# A nanobody against 7-methyl-GTP pyrophosphatase

The binder covered an exposed strand of 7-methyl-GTP pyrophosphatase from Gammaproteobacteria, along with the neighboring loops and part of an adjacent helix. This surface mixed backbone hydrogen-bonding groups with nonpolar and charged side chains.

Target sequence: MTTDTPRIILASSSVYRKELLSRIISNFDAISPDVDETPFPDEEPIEHVARLAESKALAVAINQPKAIVIGSDQICVLDGQILGKPGSKDKAIEQLTACSGKSVYFYTSLCIIDSSQQPLEPSEITVVTTKVQFRELYVSEIERYIEREQPLDCAGSFKCEGLGIALFEAIESKDPTALIGLPLISVAKSLRRLGITII

Starting nanobody (VHH, 119 residues): QVQLVESGGGLVQAGGTLKLSCAASGSSSDIKVNAWYRQAPGKQRELVASIQPHGDPDYADSVKGRFTISKDNAENTLYLRMNSLKPEDTAVYYCKAVDSDDDEYRIYWGQGTQVTVSS

This is the structural model for those sequences.
Amino acid sequence: MTTDTPRIILASSSVYRKELLSRIISNFDAISPDVDETPFPDEEPIEHVARLAESKALAVAINQPKAIVIGSDQICVLDGQILGKPGSKDKAIEQLTACSGKSVYFYTSLCIIDSSQQPLEPSEITVVTTKVQFRELYVSEIERYIEREQPLDCAGSFKCEGLGIALFEAIESKDPTALIGLPLISVAKSLRRLGITII
Amino acid sequence: QVQLVESGGGLVQAGGTLKLSCAASGSSSDIKVNAWYRQAPGKQRELVASIQPHGDPDYADSVKGRFTISKDNAENTLYLRMNSLKPEDTAVYYCKAVDSDDDEYRIYWGQGTQVTVSS
Repeated sequence: MTTDTPRIILASSSVYRKELLSRIISNFDAISPDVDETPFPDEEPIEHVARLAESKALAVAINQPKAIVIGSDQICVLDGQILGKPGSKDKAIEQLTACSGKSVYFYTSLCIIDSSQQPLEPSEITVVTTKVQFRELYVSEIERYIEREQPLDCAGSFKCEGLGIALFEAIESKDPTALIGLPLISVAKSLRRLGITII
Repeated sequence: QVQLVESGGGLVQAGGTLKLSCAASGSSSDIKVNAWYRQAPGKQRELVASIQPHGDPDYADSVKGRFTISKDNAENTLYLRMNSLKPEDTAVYYCKAVDSDDDEYRIYWGQGTQVTVSS
């Protein structure tokens, strides 16, 4: 038994983020934050995703003393515009048509708060960039993809961890876990800085 | 790694002057220290002044004409000259820096320097 391990809390209800964190931390709580995710007027996408990671971590940290709270957010961006969930088949066709032959950027943010310290506001927020290069797509391919994967609740109308890999030319990232939903290289680095031994 | 160190805060009478500095150090050559924020008790952190590469400095309405932001690019040090201070300016003042490359965008905050303006 090593020295006391601080309580670690994931400020998320995401199944993907829970699975990712479990790869490196054997015991943690997951608490869903309740924050307004609406972008501010004229807010840049990178600033937006960074602010949300902080807001989510803070919303949990203020009620959870003596804990390490992990907040994260992710957005999908095409041509400087955040892509939301399409909600319908016609909108999904429209989104994937817009992505054809272009690069789509995923920004995945990380904020870690040690709630035993003051002030609670973090000193660092990290945003990891993943570039997804789409190949040229025929409309018939887009329609068949949507029929098979049913990605109507996915931002950008595709799932990178599913059949969506067949739509890409390349994926560029220094941290492939960021694309899934939580940048584990950055999490591990931040936890080490806080004195938490992972290995 | 990157450290932002604010200094120059303190207790001052209303109408007084302070000059804050924020020095950046660390391993990254792309650090851009470009903004001052403040946080009064019980309030959210708010922008006070920012400096743009090719534009005029931007100021919150509440400080326009009283505060001046400037930067020494050679020393990577950001300044905030605060004149005609009011009790409403009482807050912890933070500097903000951005470090970015193709793969990452990082936001850094200093630990803050307390400014207290007595009436």

All structures and binding outcomes were computed, and none was checked by experiment. Numbering runs sequentially along each chain rather than following an antibody scheme.

In the starting model, CDR3 and the framework residue after it lay along the target strand. Binder D103, Y105, I107 and W109 made backbone hydrogen bonds with target T129, V127, I125 and S123, respectively. A script chose the mutations, and each variant was compared with the parent sequence, meaning the best design up to that point.

## CDR2 and the CDR3 strand

The first variant carried Q52Y in CDR2, where the glutamine had no consistent contact with the target. In terms of predicted binding, the mutation made the nanobody far inferior to the parent sequence. The variant could not be placed reliably on the target. The contacts did not explain this, though an indirect effect on loop shape was possible.

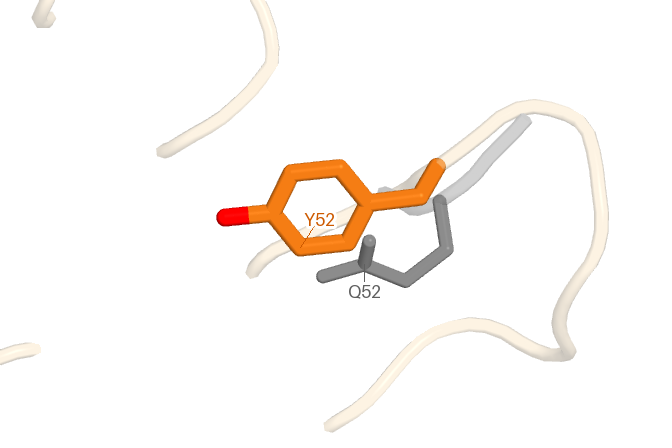
Q52Y laid onto the earlier pose, with the old side chain in gray and the new one in orange; target residues, blue in the close-ups, are too distant to appear here. Dashes in these pictures mark polar contacts in a single prediction; the text follows the consensus of the predictions, so the two can differ.

R106Y replaced a CDR3 arginine that formed a salt bridge with target E124 and rested against target T126, close to the like charges of target K189 and R193. The predicted outcome was a large loss relative to the parent sequence. No dependable binding mode emerged. Tyrosine has no positive charge to offer target E124, which probably mattered.

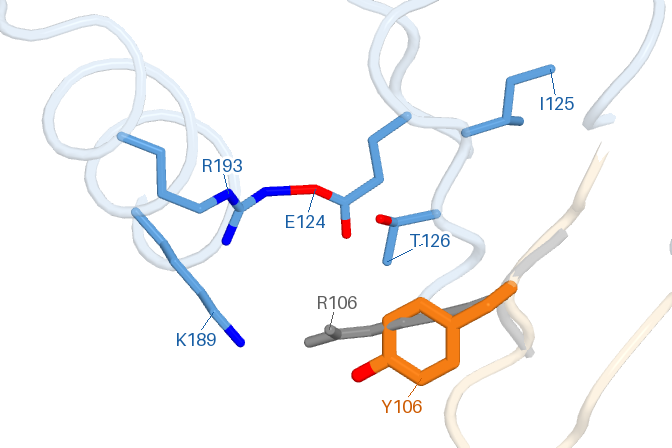
R106Y with target E124, I125, T126, K189 and R193.

I107H altered the next residue, whose backbone was hydrogen-bonded to target I125. This pushed computed binding sharply downward, and the placement of the nanobody became uncertain. Histidine can make the same backbone bond, so the likelier problem was a polar ring near the nonpolar target residues A50 and I125.

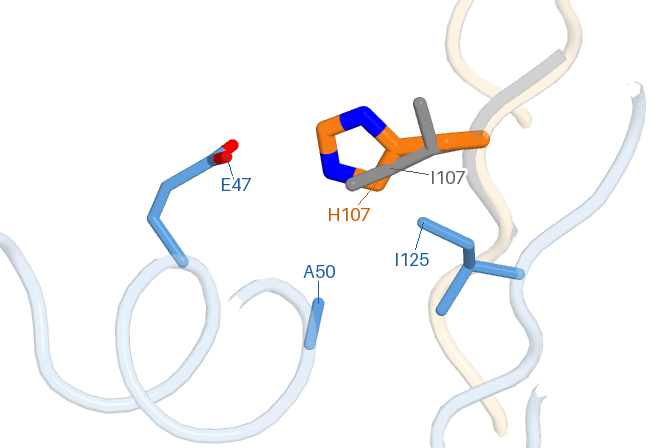
I107H laid onto the earlier pose, with target E47, A50 and I125.

Y105L removed a tyrosine that lay against target I46, E47 and V127, with a hydrogen bond to E47 and a backbone bond to V127. It left the nanobody a much weaker predicted binder, with no well-defined complex. Leucine is also hydrophobic, but perhaps could not cover this patch as a broad aromatic ring did.

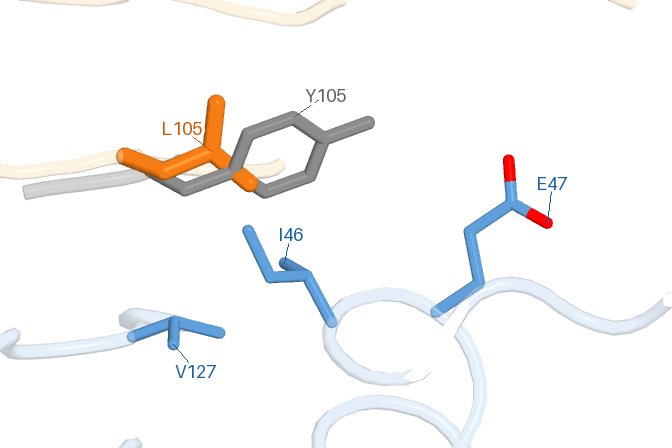
Y105L with target I46, E47 and V127.

I107N returned to the isoleucine paired with target I125. Predicted binding worsened greatly, and the model found no convincing way to dock the variant. A small polar amide presumably suited the nonpolar surroundings no better than histidine had.

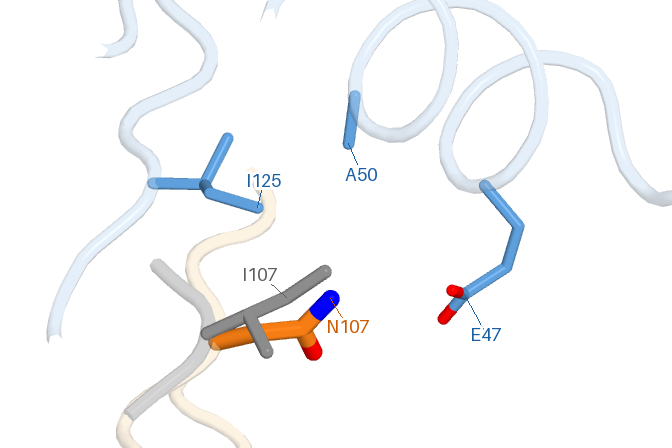
I107N laid onto the earlier pose, with target E47, A50 and I125.

Y105N again replaced the tyrosine spanning target I46, E47 and V127. Introducing it was predicted to lower binding steeply, and no trustworthy pose remained. Asparagine can donate hydrogen bonds but is short and has little nonpolar surface. Together with the leucine result, this suggested a need for the ring's size and shape.

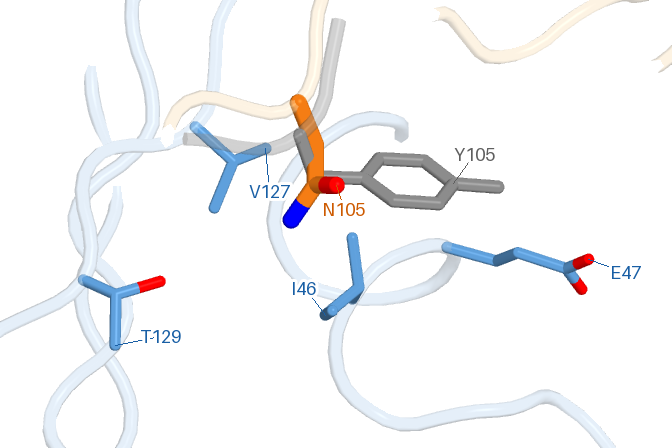
Y105N with target I46, E47, V127 and T129.

## The CDR3 side chains around target E124 and T126

Y108V shortened a side chain that leaned on target E124. For predicted binding, the variant was about on par with the parent sequence, which was retained. Valine made no lasting target contact, and the pose shifted. Binder N34 and V98 reached target E47, while binder D102 replaced D103 and E104 as the partner of target K174, and binder R106 moved away from target K189. These changes may have offset the missing ring.

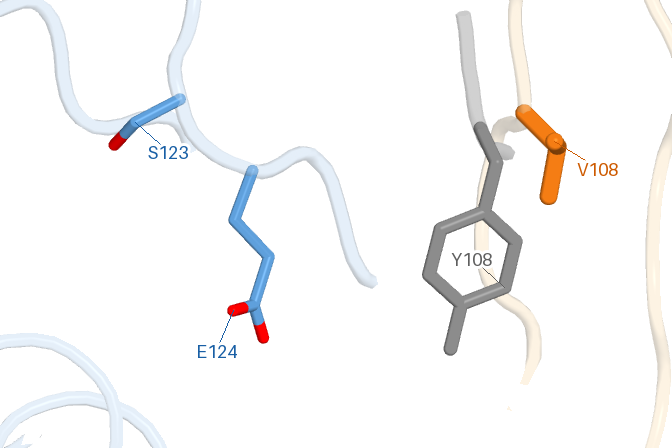
Y108V with target S123 and E124.

I107K put a positive charge on the residue backbone-bonded to target I125. The computed outcome was a heavy loss against the parent sequence, with no credible arrangement of the two chains. Although target E47 was nearby, the charge was probably ill suited to the space beside target A50 and I125, and target R51 may have repelled it.

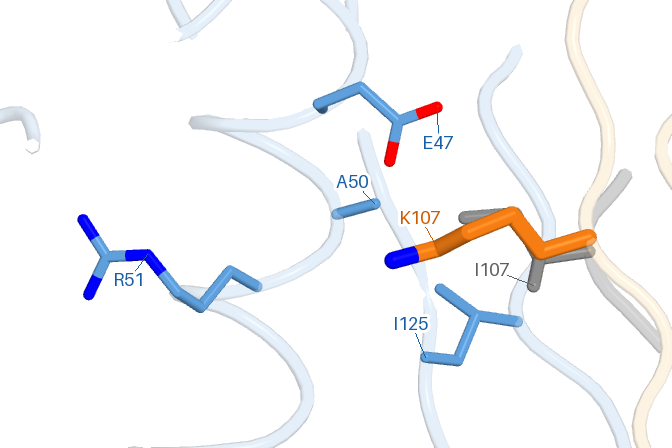
I107K laid onto the earlier pose, with target E47, A50, R51 and I125.

R106K exchanged the arginine that bridged to target E124 and touched target T126 for another basic residue. This moved predicted binding upward, and the variant became the parent sequence. Lysine kept both contacts and remained near target K189, but was no longer close to target R193. Unlike tyrosine, it preserved the salt bridge, and its smaller charged group may have eased repulsion.

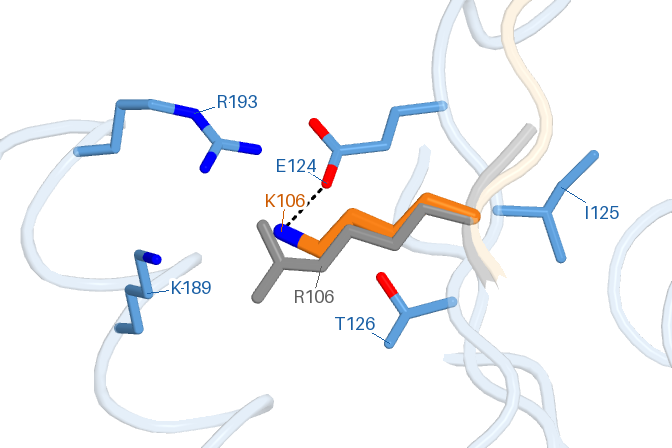
R106K with target E124, I125, T126, K189 and R193.

I107F enlarged the nonpolar residue paired with target I125. It left the nanobody a weaker binder in the prediction. Phenylalanine kept the backbone bond and touched target I46, E47, A50, I125 and V127, while binder W109 met target P122. However, binder Y105 lost its hydrogen bond to target E47, binder K106 left target T126, and binder W109 lost its backbone bond to target S123. The ring seemed to win contacts by disturbing its neighbors.

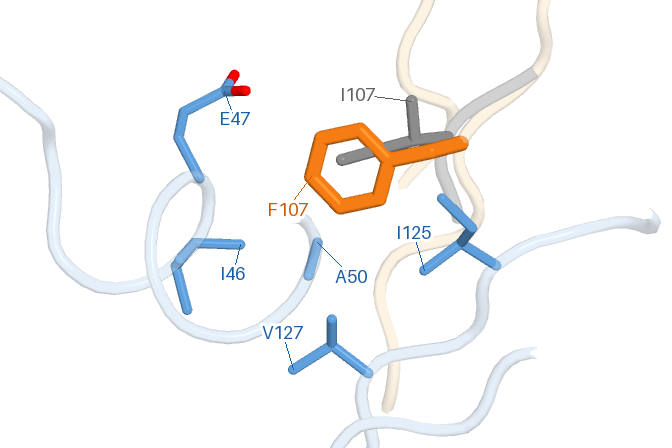
I107F with target I46, E47, A50, I125 and V127.

E104V replaced a glutamate that, in this parent sequence, rested only on target T126. Modelled binding worsened severely, and the variant had no reliable docked position. That modest contact did not account for so large an effect.

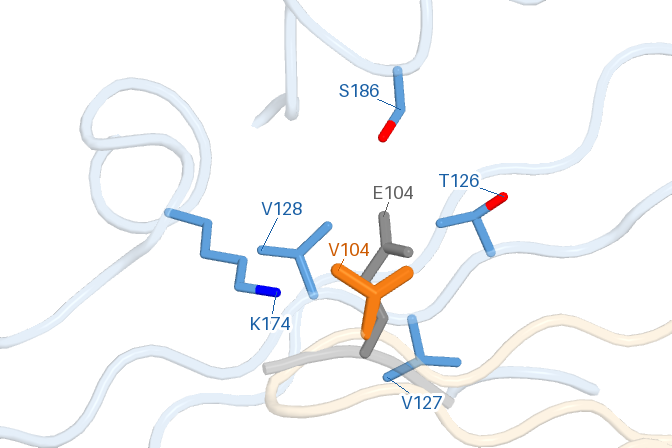
E104V with target T126, V127, V128, K174 and S186.

Y108F removed the hydroxyl from the tyrosine lying against target E124. The mutation was predicted to leave binding essentially intact, and the parent sequence stayed the same. Phenylalanine made the same contact. Since valine had also been tolerated, this side chain appeared to contribute little.

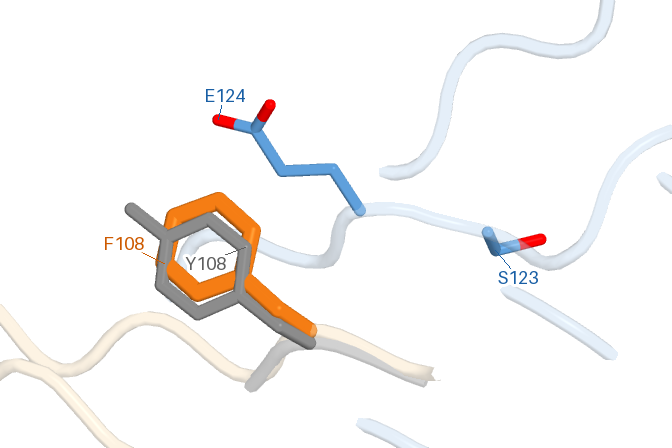
Y108F with target S123 and E124.

## CDR1 and CDR3 across the target helix and strand

V33K changed a CDR1 valine that had no persistent target contact. In predicted binding, the variant was far superior to the parent sequence and took its place. The lysine lay against target E47 and formed a salt bridge with it, and binder K96 also pressed against that glutamate. Binder K106 settled against target E124, hydrogen-bonded to target T126 and moved clear of target K189, while binder Y105 gave up its hydrogen bond to target E47. The likely benefit was a long, positive side chain reaching an acid that valine could not.

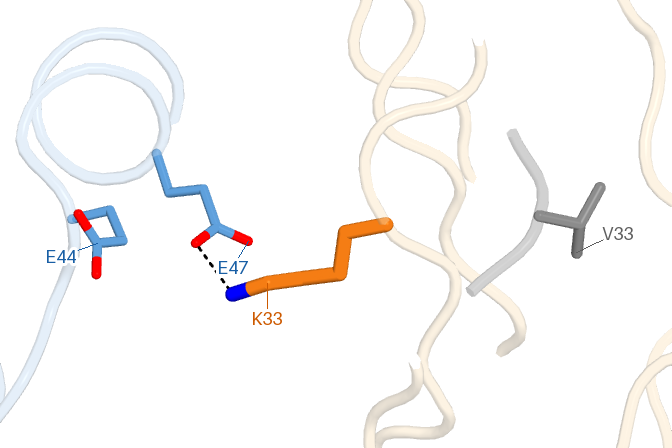
V33K with target E44 and E47, the old binder laid onto the new pose.

The next variant combined V98I, D103G and E104I in CDR3. Binder V98 had touched target E47, and binder E104 target T126. Binder D103 had paired its backbone with target T129 and contacted target K174. The predicted outcome was a gain over the parent sequence, and all three mutations were carried forward.

Binder I98 stayed against target E47, G103 added a further backbone-mediated hydrogen bond to target T129, and I104 lay on target K174. Binder I107 now touched target A50, while binder K96 packed less against target E47. Glycine's flexibility may have improved the strand pairing, but no mutation could be credited individually. Why isoleucine was accepted at position 104 when valine had not been was unclear, as the surrounding sequence also differed.

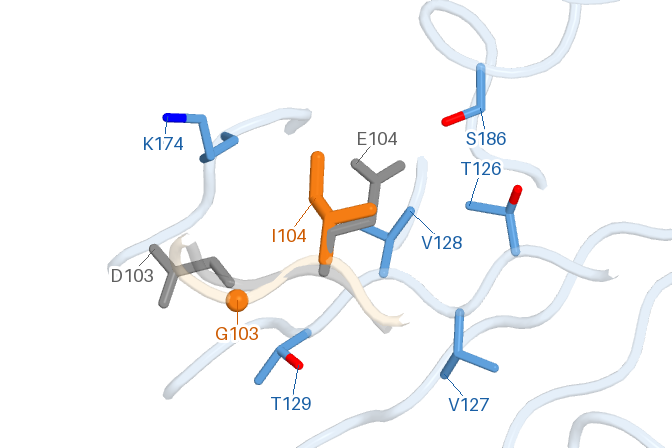
D103G and E104I with target T126, V127, V128, T129, K174 and S186.

D102Q, Y105W and Y108N were then made together. Binder D102 had formed a salt bridge with target K174, and binder Y108 had touched target E124. Binder Y105 had rested on target I46 with its backbone paired to target V127. The combination pushed computed binding downward.

Binder Q102 still touched target K174, but a hydrogen bond replaced the salt bridge. Binder W105 kept the tyrosine's contacts, added packing on target V127 and hydrogen-bonded to target T129. Binder N108 stayed on target E124, and binder I104 reached target V128. The lost charge pair was a plausible cost, although the three effects could not be separated.

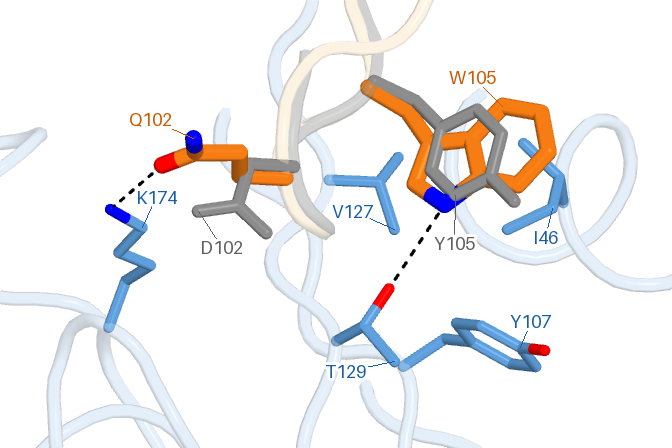
Y105W and D102Q with target I46, Y107, V127, T129 and K174.

I107F was tried in the updated parent sequence, where the isoleucine touched target A50 as well as pairing with target I125. It left the nanobody a poorer predicted binder. The ring again spread across target I46, E47, A50, I125 and V127, and binder Y105 gained contact with V127. Binder K106 lost its hydrogen bond to target T126, and the backbone bond between binder W109 and target S123 broke once more. The repetition suggested that phenylalanine was too bulky for the strands to pair fully.

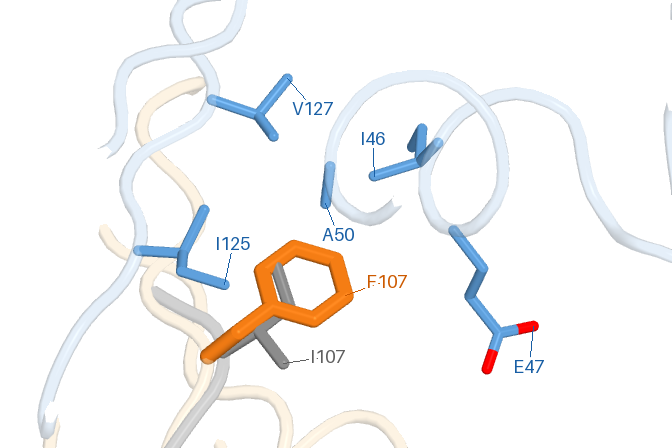
I107F in the updated parent sequence, with target I46, E47, A50, I125 and V127.

I98N made a polar residue of the isoleucine resting on target E47. Predicted binding worsened greatly. Asparagine only grazed that glutamate, and the salt bridge from binder K33 disappeared. Binder I104 gained contact with target V128, but binder I107 left target A50 and binder Q1 lost a hydrogen bond to target E124. A nonpolar side chain here, whether valine or isoleucine, probably helped to position the residues around target E47.

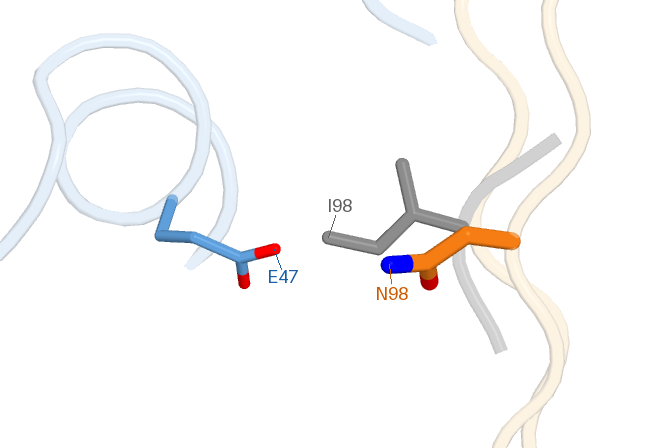
I98N with target E47.

## The whole interface

The best design carried V33K, V98I, D103G, E104I and R106K. It had a confidently modelled interface and was predicted to bind far better than the starting nanobody.

Final sequence: QVQLVESGGGLVQAGGTLKLSCAASGSSSDIKKNAWYRQAPGKQRELVASIQPHGDPDYADSVKGRFTISKDNAENTLYLRMNSLKPEDTAVYYCKAIDSDDGIYKIYWGQGTQVTVSS

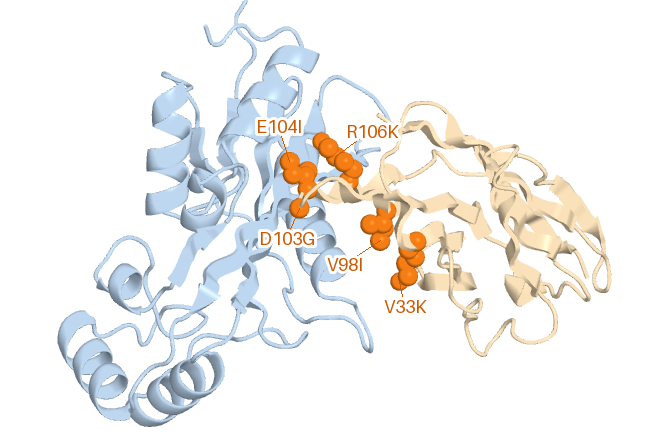
The final complex, with the target in pale blue, the binder in pale orange and the side chains that differ from the start as orange spheres.

The predictions favored an unbroken run of backbone pairing from binder positions 103, 105, 107 and 109 to target T129, V127, I125 and S123. Along it, they preferred tyrosine at binder 105 against target I46, isoleucine at 107 beside target A50, and lysine at 106 bridging to target E124. Position 108 accepted valine or phenylalanine with little change.

On the helix, the favored design gave target E47 two lysines, at binder 33 and 96, with a nonpolar residue at 98. Near target T129 and K174, it had aspartate at binder 102, glycine at 103 and isoleucine at 104, though their individual contributions were unresolved.

The predictions disfavored polar, charged or bulky aromatic residues at binder 107, leucine or asparagine at 105, tyrosine at 106 and asparagine at 98. Tyrosine at 52 and valine at 104 also fared badly, for unclear reasons. Extra side-chain contact was not favored when it came at the expense of backbone pairing with the target strand.